# Side-chain replacements in a minibinder against an Acidobacteriota PBP domain-containing protein

The binder covered a short helix and the neighbouring loops on its target, a PBP domain-containing protein from Acidobacteriota. This surface was largely hydrophobic, with glutamate and lysine side chains alongside. The structures and binding effects described here were all computed, so they are plausible estimates rather than measurements.

Target sequence: MLNVQTRLAIAIAAVWIAGNATVPAALSQTSDIAVVVNEKNPVKNLSSQEVRNIFAGDRRSWPGGLPIKLFVRAPDAHERAVLLKLLGMSESDYKNYWTAKIFRGEVQSEPIALFSNGMQKEAIKAYPGAVALVNMQDVKPGMKMVKVEGHLPGEEGYPFN

Starting binder, 63 residues: SEEEEYKKDLKEAMKLLKEIFKKYPDPDSIEFIVEIFKKIIKAGLNKKETVKKMKKILKSFLD

A model of the two together, with the target as the first chain:
């Protein structure tokens, strides 16, 4: 069991490192930000408004009742800038927004802020209800990309960059 | 041997943990790391497998 996940991770990493010759380097280096969930989460597509509602803490569970667990990047990451853009907030607006939600008793704490892509990967793997924003070039085995408005990152019409 | 491999993995895991706390000293990162380790411990693996998994995950945190 442990060896199967390790072998799968190595195999997927080898495919990424070998650089699938049919995948242009330009697509892998776009600034598009993926919405990623746990592998066992069956969600396939979200609207932009659903993504906003999730990261605003206004949608608290997946279909079927699985609680959503938000992970966000710490300030200064590109993924953080995209989060703030989709919420329409400055960093201070973001802090005030979550402070107010906590004061009203709507949530217990703001989303956990993580400082590395590796921490984001481990969070997504460890929590069945996890959701995060991850630069598409940093998506690793164990993260499932979700379509947004019917598009994956790198496709024309993808909204988050 | 397995015991020598375990001691090597433990030493490396401790080195990585020190590096991570130096790089990410903030309370949220510390709390997250603790929660991940609690999940590994609750998995019921033996000590050798536990340390090996901790080492791998600690390396991942530095990515």
């Amino acid at each position: 069991m442990l060896n199967v996940q390790t072998r799968l991770a190595i195999a997927i990493a080898a495919v990424w490192i070998a650089g699938n010759a049919t995948v242009p380097a330009a697509l892998s280096q776009t600034s598009d930000i993926a919405v990623v969930v746990n592998e066992k989460n069956p969600v396939k597509n979200l609207s932009s408004q659903e993504v906003r509602n999730i990261f605003a803490g206004d949608r608290r569970s997946w279909p079927g009742g699985l609680p959503i667990k938000l992970f966000v990047r710490a300030p200064d990451a590109h993924e953080r800038a995209v989060l703030l853009k989709l919420l329409g907030m400055s960093e201070s607006d973001y802090k005030n927004y979550w402070t107010a939600k906590i004061f009203r008793g709507e949530v217990q704490s703001e989303p956990i802020a993580l400082f590395s892509n590796g921490m984001q990967k481990e969070a997504i793997k460890a929590y069945p209800g996890a959701v995060a924003l991850v630069n598409m070039q940093d998506v690793k085995p164990g993260m499932k990309m979700v379509k947004v408005e019917g598009h994956l990152p790198g496709e024309e019409g993808y909204p988050f960059n | 041997s397995e015991e020598e491999e375990y001691k090597k993995d433990l030493k490396e895991a401790m080195k990585l943990l020190k590096e991570i706390f130096k790089k990410y000293p903030d309370p949220d990162s510390i709390e997250f790391i603790v929660e991940i380790f609690k999940k590994i411990i609750k998995a019921g693996l033996n000590k050798k497998e536990t340390v090996k998994k901790m080492k791998k995950i600690l390396k991942s945190f530095l990515d």

At the start, Phe32 in the binder's helix 2 lay among target Phe71, Leu114, Met119 and Ala123, while binder Lys39 reached target Ala126 and Tyr127. The binder's loop residues Tyr24 and Asp26 rested against target Phe115, and its helix 3 ran past target Glu122. Each variant was made from, and compared with, the working design, meaning the best design so far.

## 1. I57A

Ile57, in binder helix 3, rested against target Glu122. Replacing it with alanine left predicted affinity about the same, and the working design stood. Ala57 only grazed Glu122, suggesting that the larger side chain added little.

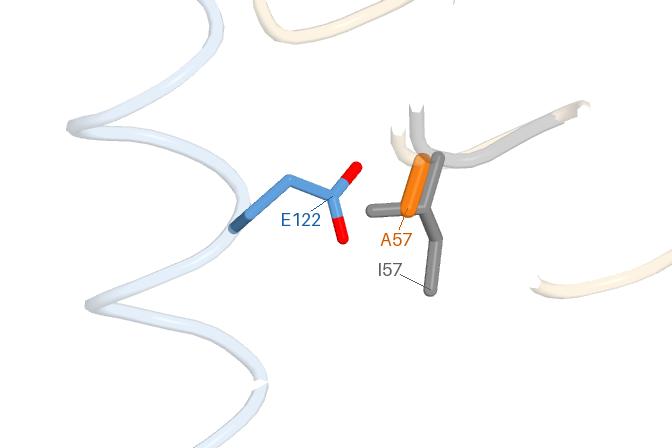
I57A beside target Glu122, with the old side chain gray, the new one orange and the target blue. In every panel, a dashed line is a polar contact in that particular model; some don't hold up in repeat predictions, and the text doesn't count them.

## 2. P27G/I57A

This variant combined the same alanine near target Glu122 with a replacement of Pro27, a helix 2 residue without steady target contact. It was predicted to bind more weakly. Neither new residue kept hold of the target. Since I57A alone was neutral, glycine was the likely cause, perhaps by loosening the start of the helix.

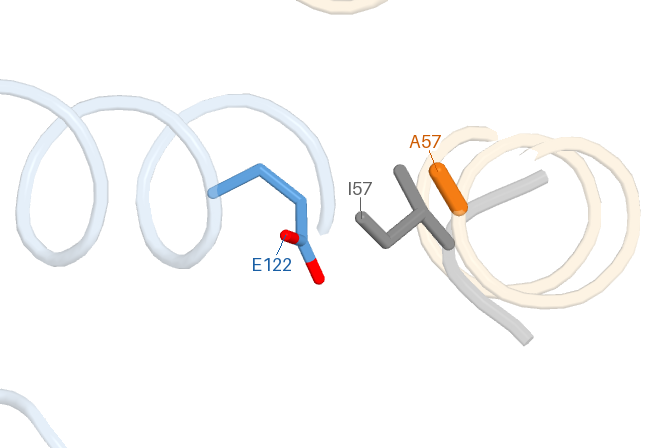
I57A beside target Glu122.

## 3. I36M/S60N

Ile36 in helix 2 brushed target Glu122, Ala126 and Tyr127, while Ser60 in helix 3 hydrogen-bonded to target Lys121 and Glu122. The pair was expected to reduce affinity. Met36 settled against Glu122 and Ala126, but Asn60 bonded only to Glu122. The lost bond may have mattered, although neither replacement was tried alone.

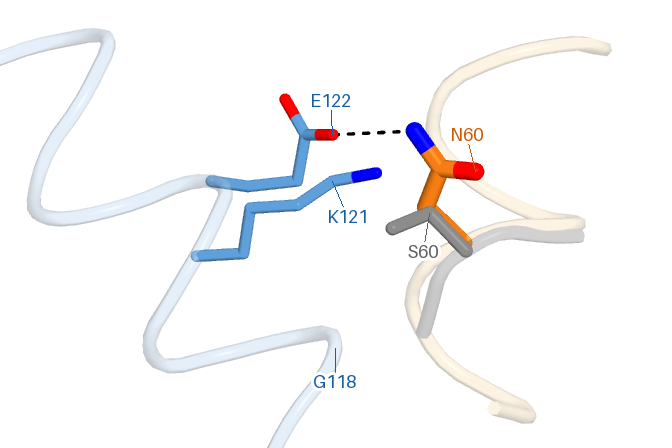
S60N with target Gly118, Lys121 and Glu122.

## 4. I57A/F61M

In helix 3, Ile57 and Phe61 both touched target Glu122; Phe61 also lay against target Met119 and made a backbone hydrogen bond to target Ser116. The modelled interaction got stronger, and both replacements entered the working design. Met61 kept the phenylalanine's contacts, while Ala57 skimmed Glu122. Given variant 1, methionine probably supplied the gain, its flexible chain perhaps fitting better than a rigid ring.

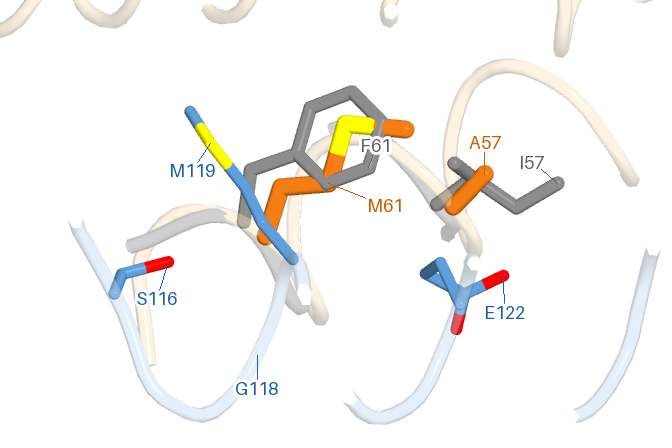
I57A/F61M with target Ser116, Gly118, Met119 and Glu122.

## 5. S29T

Ser29, early in helix 2, lightly touched target Phe115 and Met119. Threonine was predicted to boost binding and was carried forward. Its own contacts stayed faint, but binder Asp28 gained a hydrogen bond to the backbone of target Ala113, and binder Glu31 met target Ile112. The added methyl group may have adjusted how the helix sat.

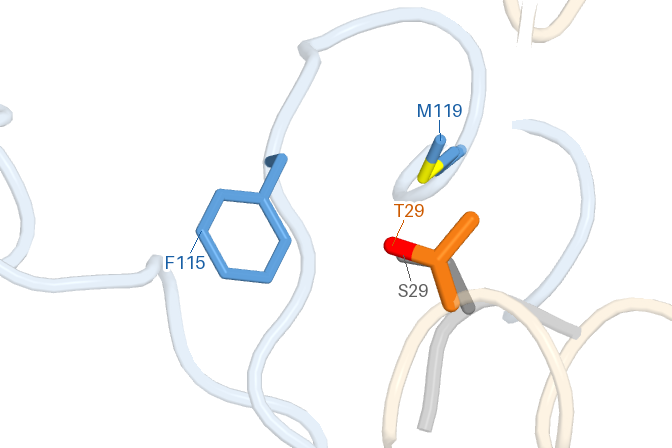
S29T near target Phe115 and Met119.

## 6. E31M/F32L

In helix 2, Glu31 lay against target Ile112, and Phe32 nestled among target Phe71, Leu114, Met119, Glu122 and Ala123. This variant was predicted to bind far more weakly. Met31 only grazed target Tyr127, Leu32 lost Phe71 and Glu122, and binder Lys39 slipped off Tyr127. Leucine may have underfilled the hydrophobic site, though either replacement could have contributed.

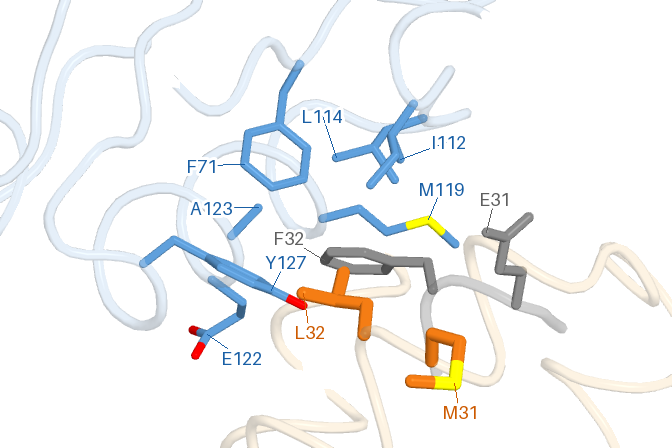
E31M/F32L with target Phe71, Ile112, Leu114, Met119, Glu122, Ala123 and Tyr127.

## 7. E31K/K39L

Glu31 contacted target Ile112, while Lys39, further along helix 2, lay across target Ala126 and Tyr127. The pair was expected to enhance affinity and joined the working design. Lys31 had no lasting target contact, and Leu39 kept both neighbours. Removing a charge from that nonpolar patch may have helped, but the two effects were not separated.

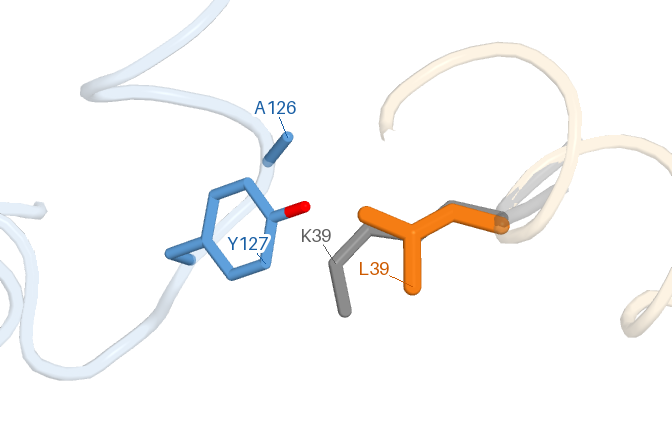
K39L against target Ala126 and Tyr127.

## 8. F32Y

Binder Phe32 occupied the site lined by target Phe71, Leu114, Met119, Glu122 and Ala123. Adding a hydroxyl was predicted to destabilize the complex greatly. Tyr32 hydrogen-bonded to the backbone of Met119 and Ala123 but lost Glu122, and binder Asp28 no longer rested on target Ala113. Burying a polar group there probably cost more than the new bonds returned.

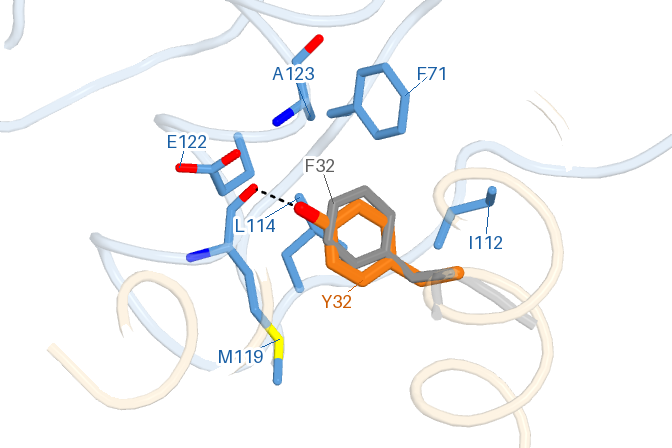
F32Y among target Phe71, Ile112, Leu114, Met119, Glu122 and Ala123.

## 9. D28E/D63E

Asp28 in helix 2 sat against target Ile112 and Ala113, bonding to the latter's backbone; the binder's terminal Asp63 brushed target Ser116 and Gly118. With both lengthened, the modelled interaction got weaker. Glu63 formed a salt bridge with target Lys121, but Glu28 lost the backbone bond, and binder Glu35 lost its links to target Lys69 and Tyr127. Aspartate's shorter reach may have suited position 28 better.

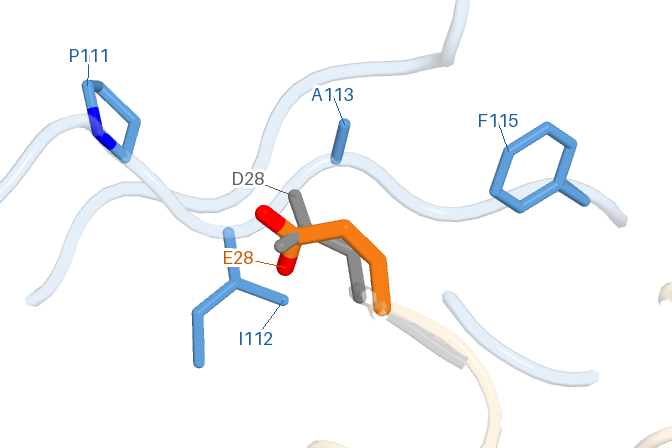
D28E with target Pro111, Ile112, Ala113 and Phe115.

## 10. L39A

Binder Leu39 covered target Ala126 and Tyr127. Alanine made little difference to predicted binding, so leucine stayed. Ala39 scarcely reached either residue, while binder Glu35 gained a backbone hydrogen bond to Tyr127. Leucine's bulk therefore seemed dispensable, and an unlikely explanation for variant 7.

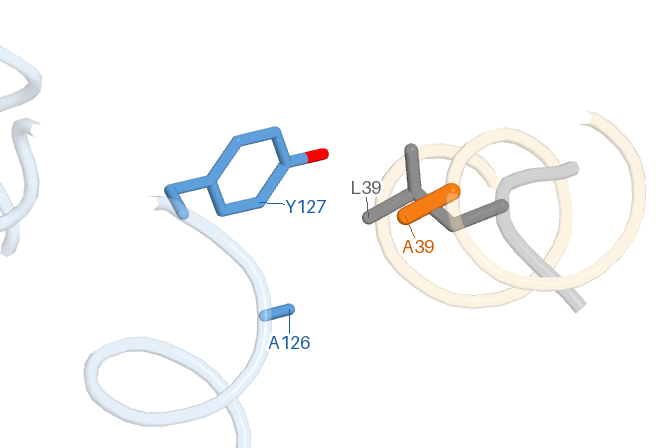
L39A beside target Ala126 and Tyr127.

## 11. F32Y/D63N

Binder Phe32 filled the site around target Phe71 and Leu114, and binder Asp63 skimmed target Ser116 and Gly118. The replacements were expected to reduce affinity sharply. Tyr32 again bonded to the target backbone at Met119 and Ala123, while Asn63 remained peripheral. The resemblance to variant 8 pointed to the tyrosine.

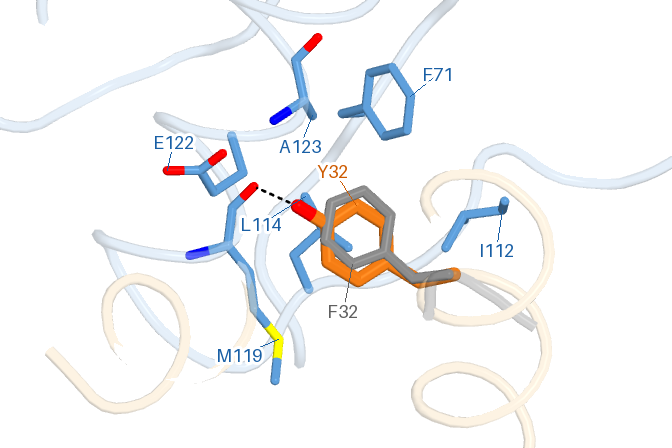
F32Y with target Phe71, Ile112, Leu114, Met119, Glu122 and Ala123.

## 12. Y24I/A57K

Tyr24, in the binder's loop, spanned target Phe115, Ser116 and Met119; Ala57 in helix 3 just reached target Glu122. This pair was predicted to diminish binding severely. Ile24 retained only Phe115, and binder Asp28 let go of target Ile112 and Ala113. Lys57 formed a salt bridge with Glu122 but approached the like-charged target Lys125. The missing ring, the repulsion or both could have been responsible.

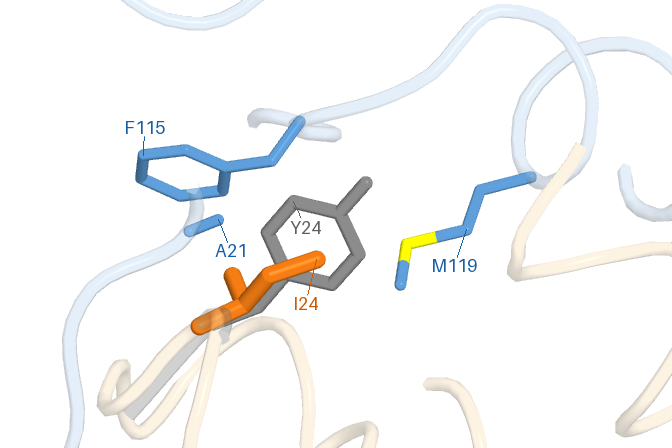
Y24I with target Ala21, Phe115 and Met119, the old binder overlaid on the new pose.

## 13. L39W

Leu39 in helix 2 rested on target Ala126 and Tyr127. With tryptophan there, the binder was predicted to bind more weakly. Trp39 hydrogen-bonded to the backbone of Ala126 and traded Tyr127 for target Pro128. As alanine had been tolerated, the large ring was probably an awkward fit.

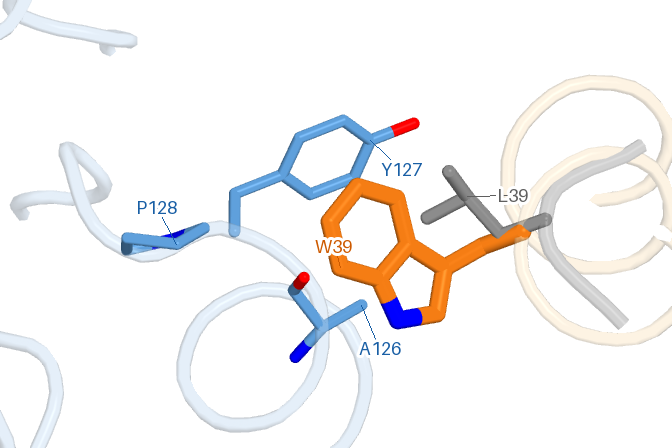
L39W with target Ala126, Tyr127 and Pro128.

## 14. I36F/S60M

Binder Ile36 lightly contacted target Glu122, Ala126 and Tyr127, and binder Ser60 hydrogen-bonded to Glu122. The modelled interaction got much weaker. The binder shifted, with Phe36 pressing on target Met119 and Glu122, Met60 finding no steady partner, and binder Glu35 losing its bond to Tyr127. Added bulk and the lost serine bond were both plausible causes.

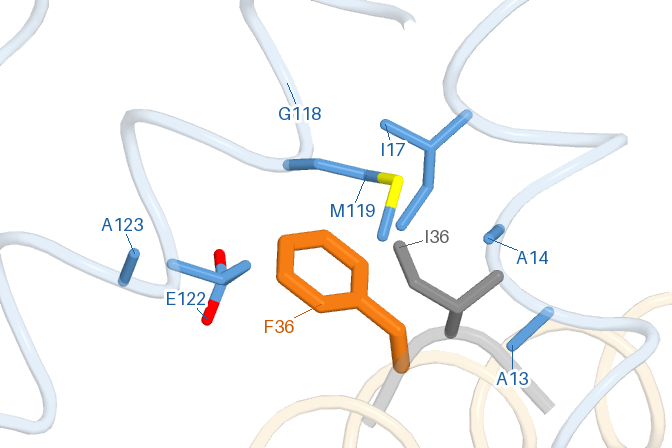
I36F with target residues including Gly118, Met119, Glu122 and Ala123, the old binder overlaid on the new pose.

## 15. I20N/L39F

Ile20 in helix 1 grazed target Met119, while Leu39 in helix 2 met target Ala126 and Tyr127. Together the replacements were predicted to destabilize the complex greatly. Both new residues kept those contacts, yet the binder moved and its Asp28 lost the bond to target Ala113. Local contacts did not explain this; asparagine may have disturbed the binder's core, or the ring may have displaced helix 2.

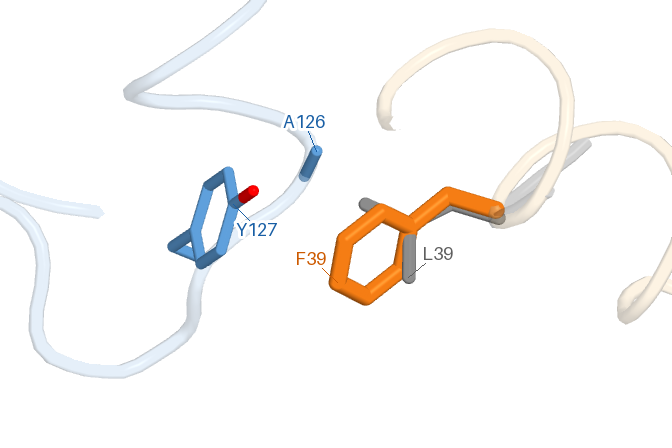
L39F with target Ala126 and Tyr127, the old binder overlaid on the new pose.

## 16. Y24L/T29V

Binder Tyr24 lay over target Phe115, Ser116 and Met119, and binder Thr29 brushed Phe115 and Met119. The variant was predicted to bind far more weakly. Val29 drew closer to both, but Leu24 held only Phe115, and the binder shifted, detaching its Asp28 from target Ile112 and Ala113. The parallel with variant 12 suggested that tyrosine helped position this region, though it was never replaced alone.

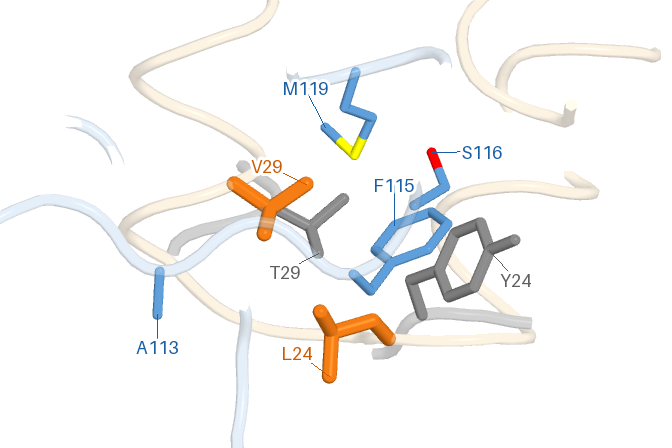
Y24L/T29V with target Ala113, Phe115, Ser116 and Met119.

## 17. I36W/M61R

Binder Ile36 skimmed target Glu122, Ala126 and Tyr127; binder Met61 touched target Met119 and made a backbone hydrogen bond to target Ser116. The pair was expected to reduce affinity greatly. The binder could not be placed reliably, so contacts offered no explanation. Crowding by tryptophan or a charge beside Met119 were possible reasons.

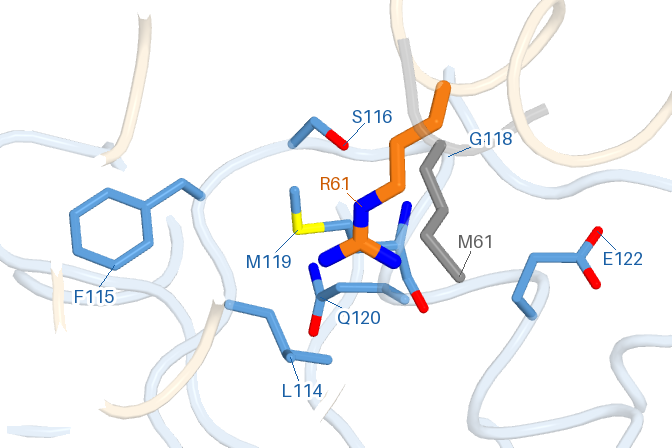
M61R with target residues including Ser116, Met119 and Glu122, the variant overlaid on the earlier design's pose.

## The final design and what the target favored

The best design was variant 7, carrying S29T/E31K/K39L/I57A/F61M. It was predicted to bind far more tightly than the starting binder, with a confidently modelled interface.

Final binder: SEEEEYKKDLKEAMKLLKEIFKKYPDPDTIKFIVEIFKLIIKAGLNKKETVKKMKKALKSMLD

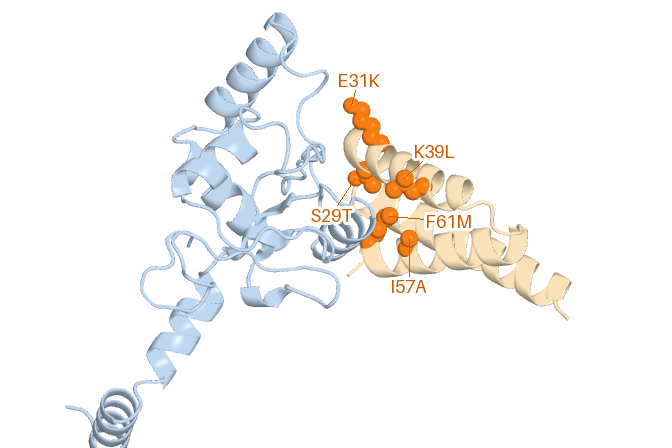
The final complex, with the target pale blue, the binder pale orange and side chains that differ from the start as orange spheres.

The predictions favored phenylalanine at binder position 32, in the hydrophobic site around target Phe71, Leu114 and Met119, with flexible methionine at 61 and threonine at 29. Paired replacements gave less direct support for tyrosine at 24 over target Phe115, a short aspartate at 28 bonding to target Ala113, and serine at 60 bonding to target Glu122. Binder Glu35 linked to target Lys69 and Tyr127 but was never varied. Alanine sufficed at 57, and leucine or alanine at 39.

The predictions disfavored a hydroxyl on the ring at 32 and tryptophan at 39. Variants with bulkier residues at 36, glycine at 27, asparagine at 20 or arginine at 61 also fared worse, each alongside another replacement. New hydrogen bonds or salt bridges repeatedly failed to improve predicted binding when existing contacts were lost.